# Reshaping a nanobody against CutA

The target is the divalent-cation tolerance protein CutA from Alphaproteobacteria.

Target sequence: MSDIAIVHATFASSEEAETIGRRMVEERIAACVNLLGPCTSIYRWQGKVETATEHRALFKTTPQLARELADQIAALHGYDLPVIEIWPAAAGDAVAGWIDDSTR

Starting nanobody, numbered sequentially rather than by an antibody scheme: QWQLVESGGGLVQAGGSLRLSCTASGFTDDTFLMGWYRQTAGNEREWVAFIFSSGRILYADSVKGRFTISRDNAKNTVYLQMNSLKPEDTAVYYCAALESDEYYKRHWGQGTPVTVSS

Structure prediction before any mutation:
């Protein structure tokens, strides 16, 4: 098992998630992105509990690139306060090697 | 208080070049991004080019290969070299900056107009 990083982000539309996801893979700052499709978000905003449809993506990268990946997603994101999270994780050595090779 | 000052805009013929400058003052040392947006009449601002504190650079597909962003950290200045200009590049160009402590809040300049004529 070797260390990797997952960056999780939520988007207003599937088009945004795909566009940003594809760009991060093309720039070699993510090895891959999983577009998870729509989710229902329930949250409190300005004193009211609201419901919205959002779109999630999981980006896989190295621990060393995780912060830069999060920063680039934030820069391209359409929200004023995008929720972007870094999840430390582990993968089999072959998978971690592929992630490392894909982000060079 | 942040201040961003753009310069270098103007009128240019299609196929020509311009170099935009943006100098930041009143900032903290934790700027993670400086870059350029542009806005045409009746549309929202669109990103053009970003340079991150890491040195990594992003270009919008419509300008890749024609525009070059660079940074002079000693002067706290970012540049946009715009070559092979097209009439579609006509816009008001805005400098933007983001700080690490206010991770997703953009600070904007006043804008510099660029007009590319046929």
């Amino acid at each position: 098992m070797s260390d990797i990083a997952i960056v999780h982000a939520t988007f207003a539309s599937s088009e945004e998630a795909e566009t940003i996801g594809r760009r991060m893979v093309e720039e070699r700052i993510a090895a891959c992105v999983n577009l998870l499709g729509p989710c229902t978000s329930i949250y409190r905003w300005q004193g009211k509990v609201e419901t919205a449809t959002e779109h999630r993506a999981l980006f896989k990268t190295t621990p060393q690139l995780a912060r830069e990946l999060a920063d680039q997603i934030a820069a391209l994101h359409g929200y004023d306060l995008p929720v972007i999270e870094i999840w430390p994780a582990a993968a089999g050595d072959a998978v971690a090697g592929w992630i490392d090779d894909s982000t060079r | 208080q942040w201040q961003l000052v753009e310069s270098g805009g103007g009128l240019v013929q299609a196929g020509g070049s311009l170099r935009l400058s943006c100098t930041a003052s009143g900032f903290t040392d934790d700027t993670f991004l400086m870059g350029w947006y542009r806005q045409t009449a009746g549309n929202e601002r669109e990103w053009v080019a970003f340079i991150f504190s890491s040195g990594r650079i992003l270009y919008a597909d419509s300008v890749k290969g024609r525009f070059t962003i660079s940074r002079d950290n000693a002067k706290n200045t970012v540049y946009l070299q715009m070559n092979s200009l097209k009439p579609e590049d006509t816009a008001v160009y805005y400098c933007a900056a983001l700080e690490s402590d206010e991770y997703y809040k953009r600070h904007w300049g006043q804008g510099t107009p660029v007009t590319v004529s046929s």

Every structure and outcome here is computed rather than measured, with each effect resting on how a prediction model rates the interface.

## 1. p.Leu58Phe

The first candidate, p.Leu58Phe, ranks far worse than the starting design, which remains the incumbent. Leu58, in the binder's CDR2 loop, rests against CutA's Glu27, Gln72 and Leu76. With phenylalanine there, the nanobody cannot be placed reliably on the target. Both side chains are hydrophobic, so the ring's size or shape is the likely problem.

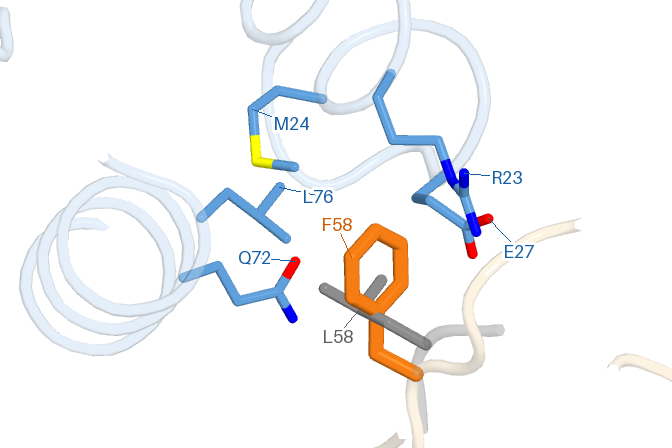
The p.Leu58Phe site, with the old side chain in gray, the new one in orange, and target residues Arg23, Met24, Glu27, Gln72 and Leu76 in blue. Dashes in these pictures mark polar contacts in a single prediction; the text follows the consensus of the predictions, so the two can differ.

## 2. p.Tyr103Gly

In CDR3, p.Tyr103Gly comes out about level with the incumbent and is not kept. The tyrosine has no consistent target contact, and glycine only grazes CutA's Leu81 and Pro82. The ring appears to contribute little in this design.

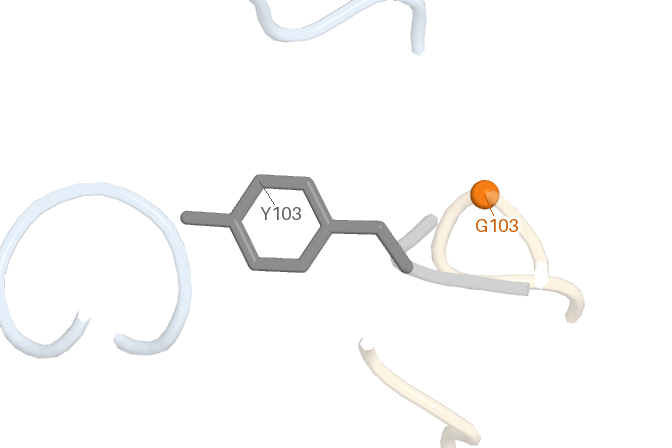
The p.Tyr103Gly site, with the old binder overlaid on the new pose and no target residue near enough to draw.

## 3. p.Ser54Ala + p.Leu58Arg

The CDR2 pair p.Ser54Ala + p.Leu58Arg is predicted to destabilize the complex severely, so the incumbent stays. Alanine lacks the hydroxyl with which Ser54 hydrogen-bonds to CutA's Glu68, while arginine puts a long, charged chain in place of a compact hydrophobe. No dependable pose emerges, and this candidate alone cannot apportion the blame.

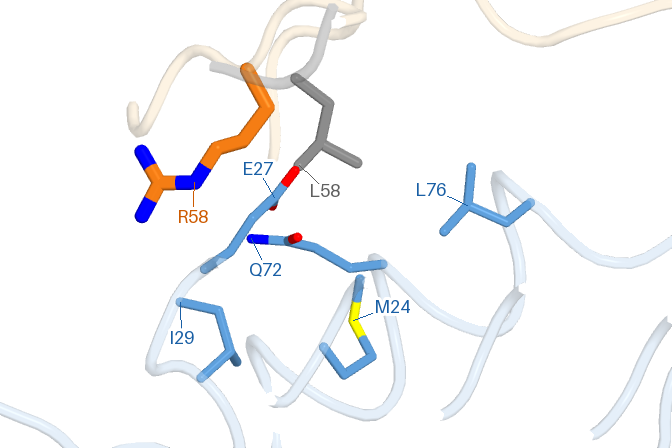
The p.Leu58Arg site with target residues Met24, Glu27, Ile29, Gln72 and Leu76.

## 4. p.Ser100Arg

With p.Ser100Arg, the nanobody is expected to be a stronger binder and becomes the incumbent. Ser100, in CDR3, only brushes CutA's Arg67. Arginine lies against that residue and forms a salt bridge with the target's Asp71. The bridge plausibly outweighs both the nearby like charge of Arg67 and the lost contact between binder Tyr104 and target Pro82.

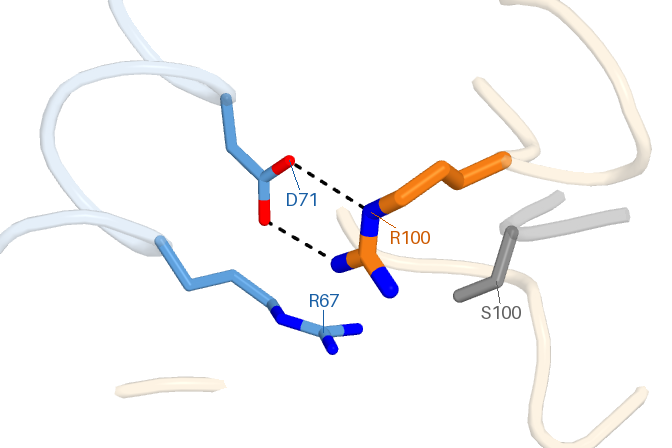
The p.Ser100Arg site with target residues Arg67 and Asp71.

## 5. p.Leu58Arg

On its own, p.Leu58Arg comes out far behind the new incumbent in the prediction and is dropped. Leucine nestles against CutA's Glu27 and Leu76. Arginine keeps the Leu76 contact, forms a salt bridge with Glu27 and hydrogen-bonds to the target's Gln72, but also brings its charge near CutA's Arg23.

Although some packing is gained elsewhere, binder Ser54 and Arg56 both let go of target Glu68. Repulsion and a disturbed CDR2 may cost more than the salt bridge earns.

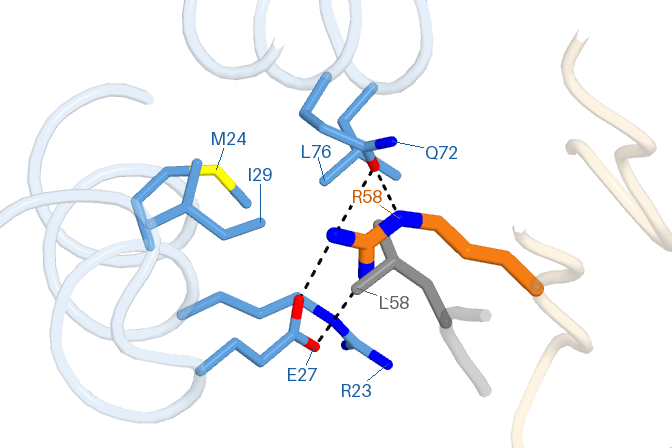
The p.Leu58Arg site among target residues Arg23, Met24, Glu27, Ile29, Gln72 and Leu76.

## 6. p.Leu58Tyr

The p.Leu58Tyr candidate is expected to be a much weaker binder and is set aside. Where leucine sits against CutA's Glu27 and Leu76, tyrosine yields no trustworthy pose. Like phenylalanine, it suggests that this spot has little room for an aromatic ring.

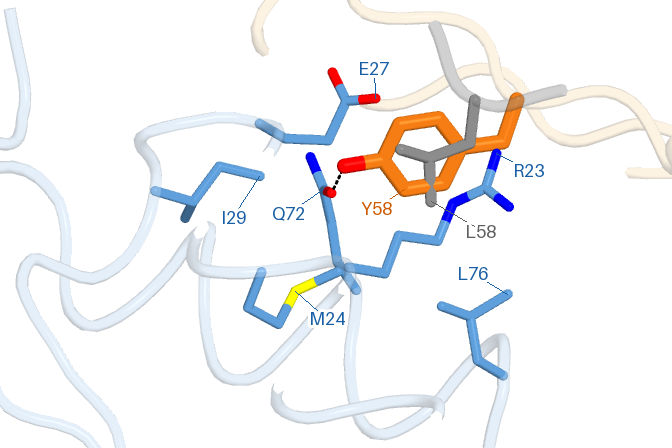
The p.Leu58Tyr site among target residues Arg23, Met24, Glu27, Ile29, Gln72 and Leu76.

## 7. p.Arg100His

Back in CDR3, p.Arg100His ranks about the same as the incumbent, so arginine stays. Histidine trades the salt bridge to CutA's Asp71 for a hydrogen bond and packing with the same residue, and the like-charge encounter with target Arg67 disappears. Less attraction and less repulsion may roughly cancel.

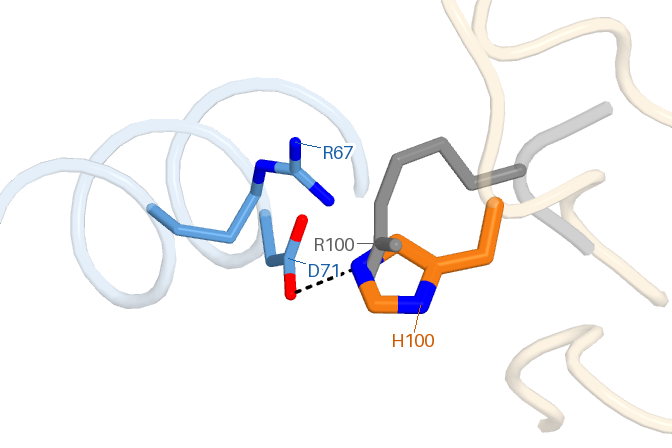
The p.Arg100His site with target residues Arg67 and Asp71.

## 8. p.Leu58Asn

The mutation p.Leu58Asn is predicted to destabilize the complex and is not adopted. Asparagine hydrogen-bonds to CutA's Gln72 but gives up leucine's packing against Glu27 and Leu76. It is polar yet close to leucine in size, which may explain why it loses ground, though less than the larger replacements do.

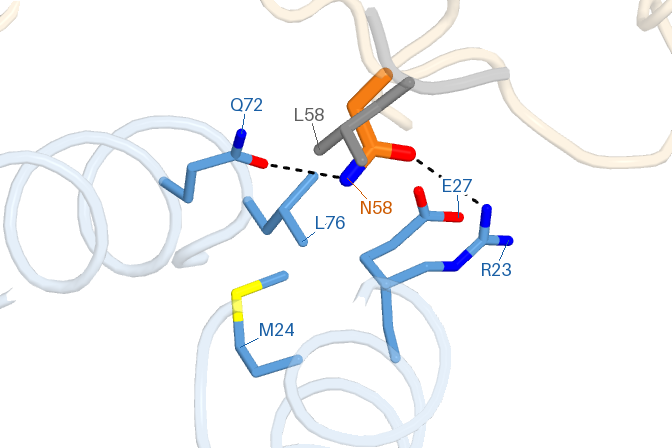
The p.Leu58Asn site with target residues Arg23, Met24, Glu27, Gln72 and Leu76.

## 9. p.Phe50Gln

In CDR2, p.Phe50Gln ranks worse, and the incumbent holds. Phe50 covers CutA's Ala75 and Leu76, whereas glutamine reaches only Ala75. Binder Leu58 also loses touch with target Leu76, and binder Arg56 with target Glu68. A flexible amide is probably a poorer partner for this nonpolar patch of helix.

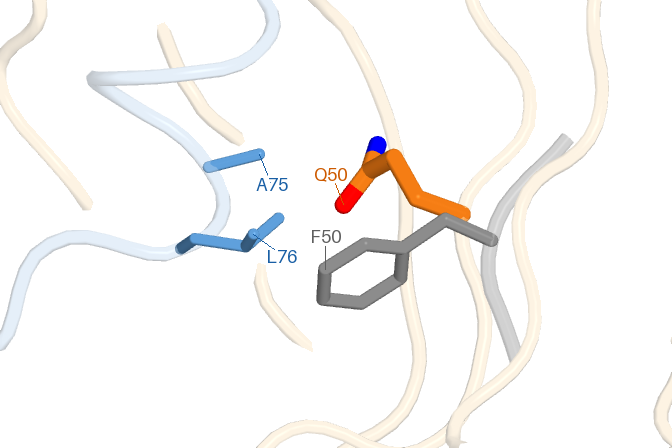
The p.Phe50Gln site with target residues Ala75 and Leu76.

## 10. p.Phe32Arg + p.Tyr103Trp

Together, p.Phe32Arg + p.Tyr103Trp leave predicted stability about unchanged, and neither is kept. In CDR1, Phe32 leans on CutA's Asp71, while arginine finds no lasting partner. Binder Leu33 and Phe52 now meet Asp71, perhaps compensating. In CDR3, tryptophan touches target Leu81 just as the incumbent's Tyr103 does.

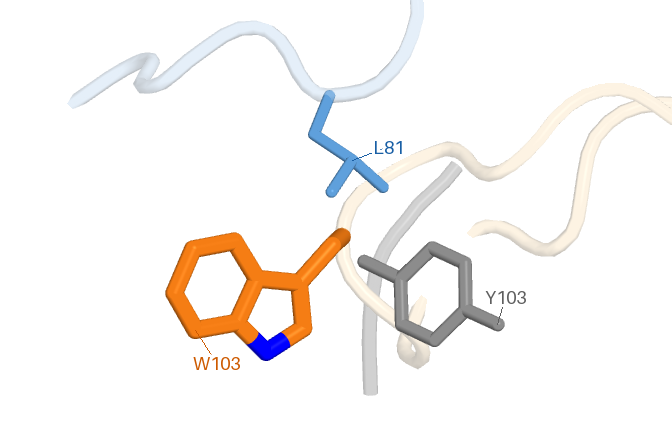
The p.Tyr103Trp site with target residue Leu81.

## 11. p.Phe52Tyr

The p.Phe52Tyr candidate falls far behind in the prediction and is discarded. Phe52, in CDR2, lies over CutA's Gln72 and Ala75. Tyrosine keeps those contacts and adds Asp71, so the contacts do not explain the drop. One possibility is that the added hydroxyl is partly buried without a hydrogen-bond partner.

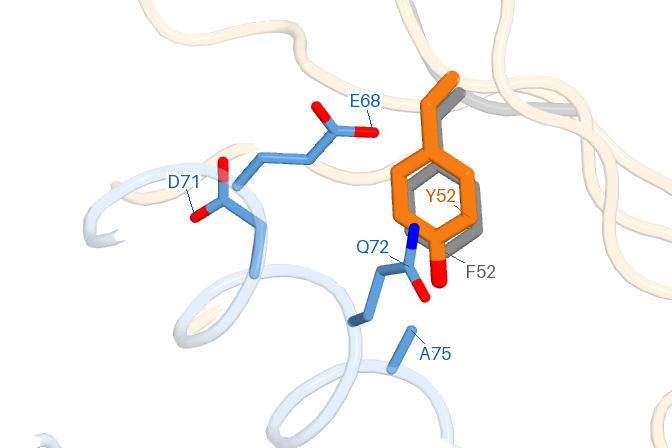
The p.Phe52Tyr site with target residues Glu68, Asp71, Gln72 and Ala75.

## 12. p.Tyr104Trp + p.Arg106Lys

The CDR3 pair p.Tyr104Trp + p.Arg106Lys roughly ties with the incumbent and is not carried forward. Tryptophan preserves tyrosine's hydrogen bond to CutA's Asp71 and its contact with Ala74, and extends to Ala70 and Ile84.

Arg106 hydrogen-bonds to the target backbone at Ala74, Ala75 and His77. Lysine does so at Ala74, His77 and Tyr79, and its own backbone pairs with that of CutA's Asp80. These conservative swaps seem to do much the same jobs, though opposing effects could be hidden.

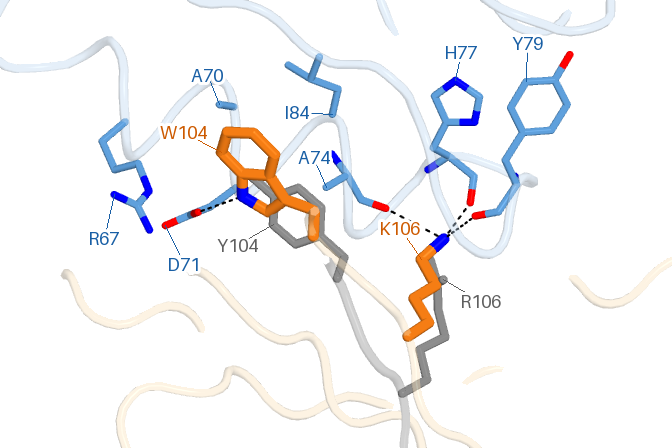
The p.Tyr104Trp + p.Arg106Lys sites with target residues Arg67, Ala70, Asp71, Ala74, His77, Tyr79 and Ile84.

## 13. p.Thr31Asn

In CDR1, p.Thr31Asn is predicted to stabilize the complex, making this the new incumbent. Neither threonine nor asparagine holds a steady contact with the target.

Elsewhere, binder Leu33 and Phe52 replace Phe32 against CutA's Asp71, and framework Tyr37 hydrogen-bonds to the backbone of target Ala75. Binder Arg106 loses its bond to that backbone, and Phe50 leaves target Leu76. Much the same shift occurs in candidates that tie or lose, so the contacts leave this gain unexplained.

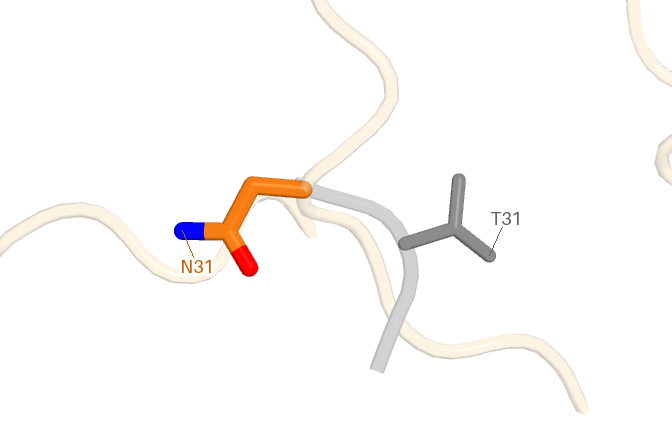
The p.Thr31Asn site, with no target residue close enough to draw.

## 14. p.Leu33Ser + p.Tyr104Trp

With p.Leu33Ser + p.Tyr104Trp, the nanobody is expected to be a weaker binder, and the incumbent stands. Serine gives up the CDR1 leucine's contact with CutA's Asp71. Tryptophan keeps a hydrogen bond to Asp71 and reaches target Ile86, but lacks tyrosine's hydrogen bonds to Arg67 and the Asp71 backbone.

New links from binder Arg106 and Trp108 to target Asp80 do not rescue the pair. Since tryptophan features in an earlier tie, suspicion falls on serine, but neither mutation is tested alone.

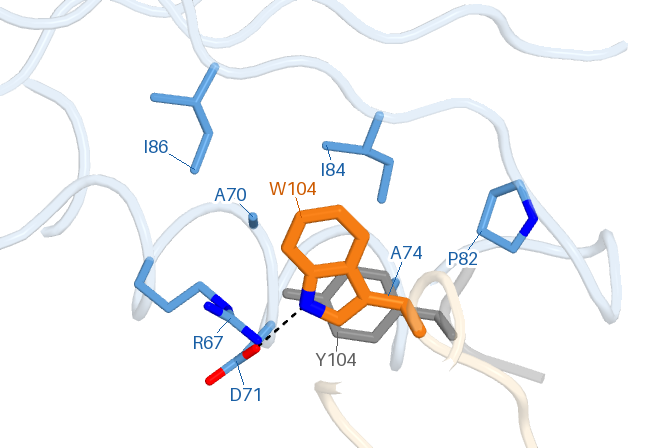
The p.Tyr104Trp site with target residues Arg67, Ala70, Asp71, Ala74, Pro82, Ile84 and Ile86.

## 15. p.Phe52Tyr

Applied to the incumbent carrying Asn31, p.Phe52Tyr ranks worse and is again rejected. Either ring sits against CutA's Asp71, Gln72 and Ala75, and the only contact lost is between binder Arg56 and target Ile29. The penalty is smaller this time, but its recurrence suggests that the hydroxyl suits this site poorly.

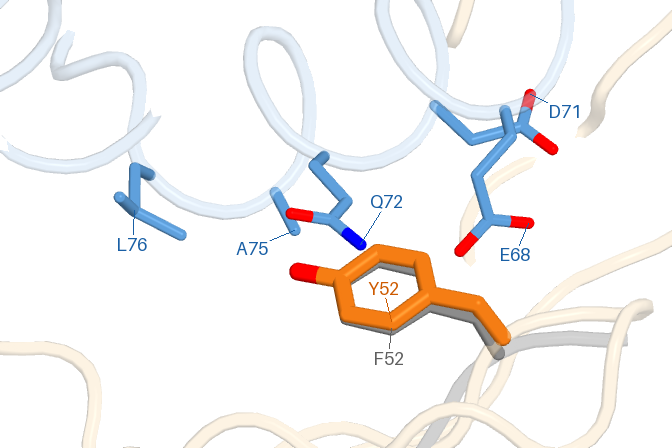
The p.Phe52Tyr site with target residues Glu68, Asp71, Gln72, Ala75 and Leu76.

## 16. p.Asp29Ser + p.Leu98Ile

The combination p.Asp29Ser + p.Leu98Ile comes out ahead in the prediction, and both mutations are kept. Position 29, in CDR1, has no regular target contact before or after. In CDR3, leucine touches CutA's Ala74, whereas isoleucine touches Ala75.

Nearby, binder Lys105 meets target Leu81, and Arg106 gains hydrogen bonds to the target backbone at Gly78 and Asp80 while releasing Ala74. Binder Arg100 loses its packing against target Asp71 but keeps the salt bridge. Isoleucine's different branching may settle CDR3 against the target loop, although removing the charge at position 29 could also matter.

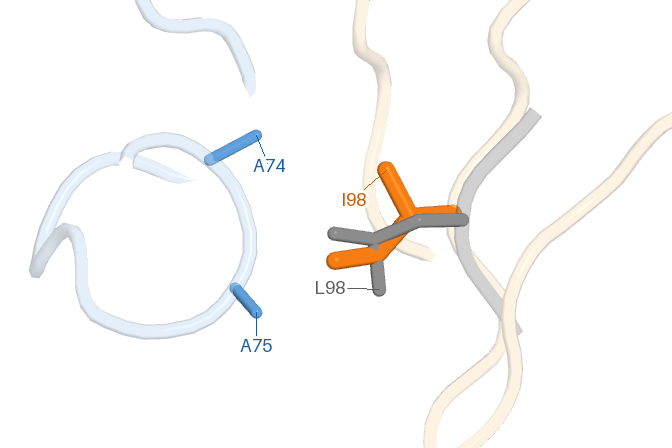
The p.Leu98Ile site with target residues Ala74 and Ala75.

## The resulting design

The best design carries p.Asp29Ser + p.Thr31Asn + p.Leu98Ile + p.Ser100Arg. It ranks far better than the starting nanobody, and its interface is predicted with confidence.

Final sequence: QWQLVESGGGLVQAGGSLRLSCTASGFTSDNFLMGWYRQTAGNEREWVAFIFSSGRILYADSVKGRFTISRDNAKNTVYLQMNSLKPEDTAVYYCAAIERDEYYKRHWGQGTPVTVSS

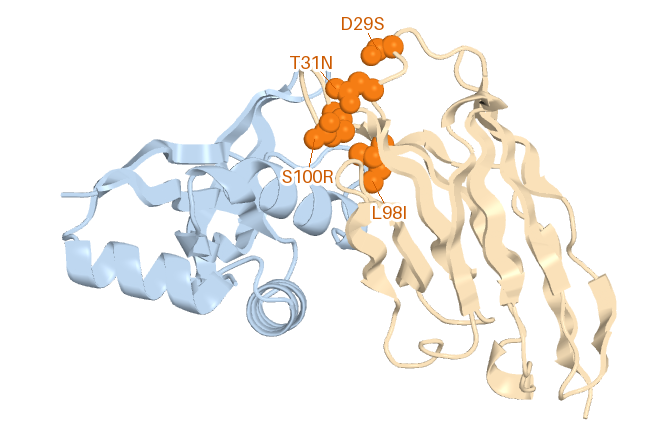
The whole final complex, with CutA in pale blue, the nanobody in pale orange and side chains that differ from the start as orange spheres.

## What CutA wants from a binder

The predictions favor closely fitted hydrophobic side chains in CDR2: Phe50 and Phe52 over the target helix around Ala75, and Leu58 against CutA's Arg23, Glu27 and Leu76. Framework Trp47 and Asp61 also engage Arg23, though neither is varied.

At the target's Asp71, they favor a salt bridge or hydrogen bond from binder position 100, where arginine and histidine do about equally well. Binder Leu33 also packs there and seems worth keeping. An aromatic hydrogen-bond donor at binder position 104 and a positive side chain at 106, facing the backbone of CutA's loop from His77 to Asp80, complete the main interface. Position 103 appears tolerant. Asn31 and the pairing of Ser29 with Ile98 are favored for less certain reasons.

The predictions argue against aromatic, charged or polar replacements for Leu58, an amide in place of Phe50, and a hydroxyl on Phe52, even when the new side chain adds a contact.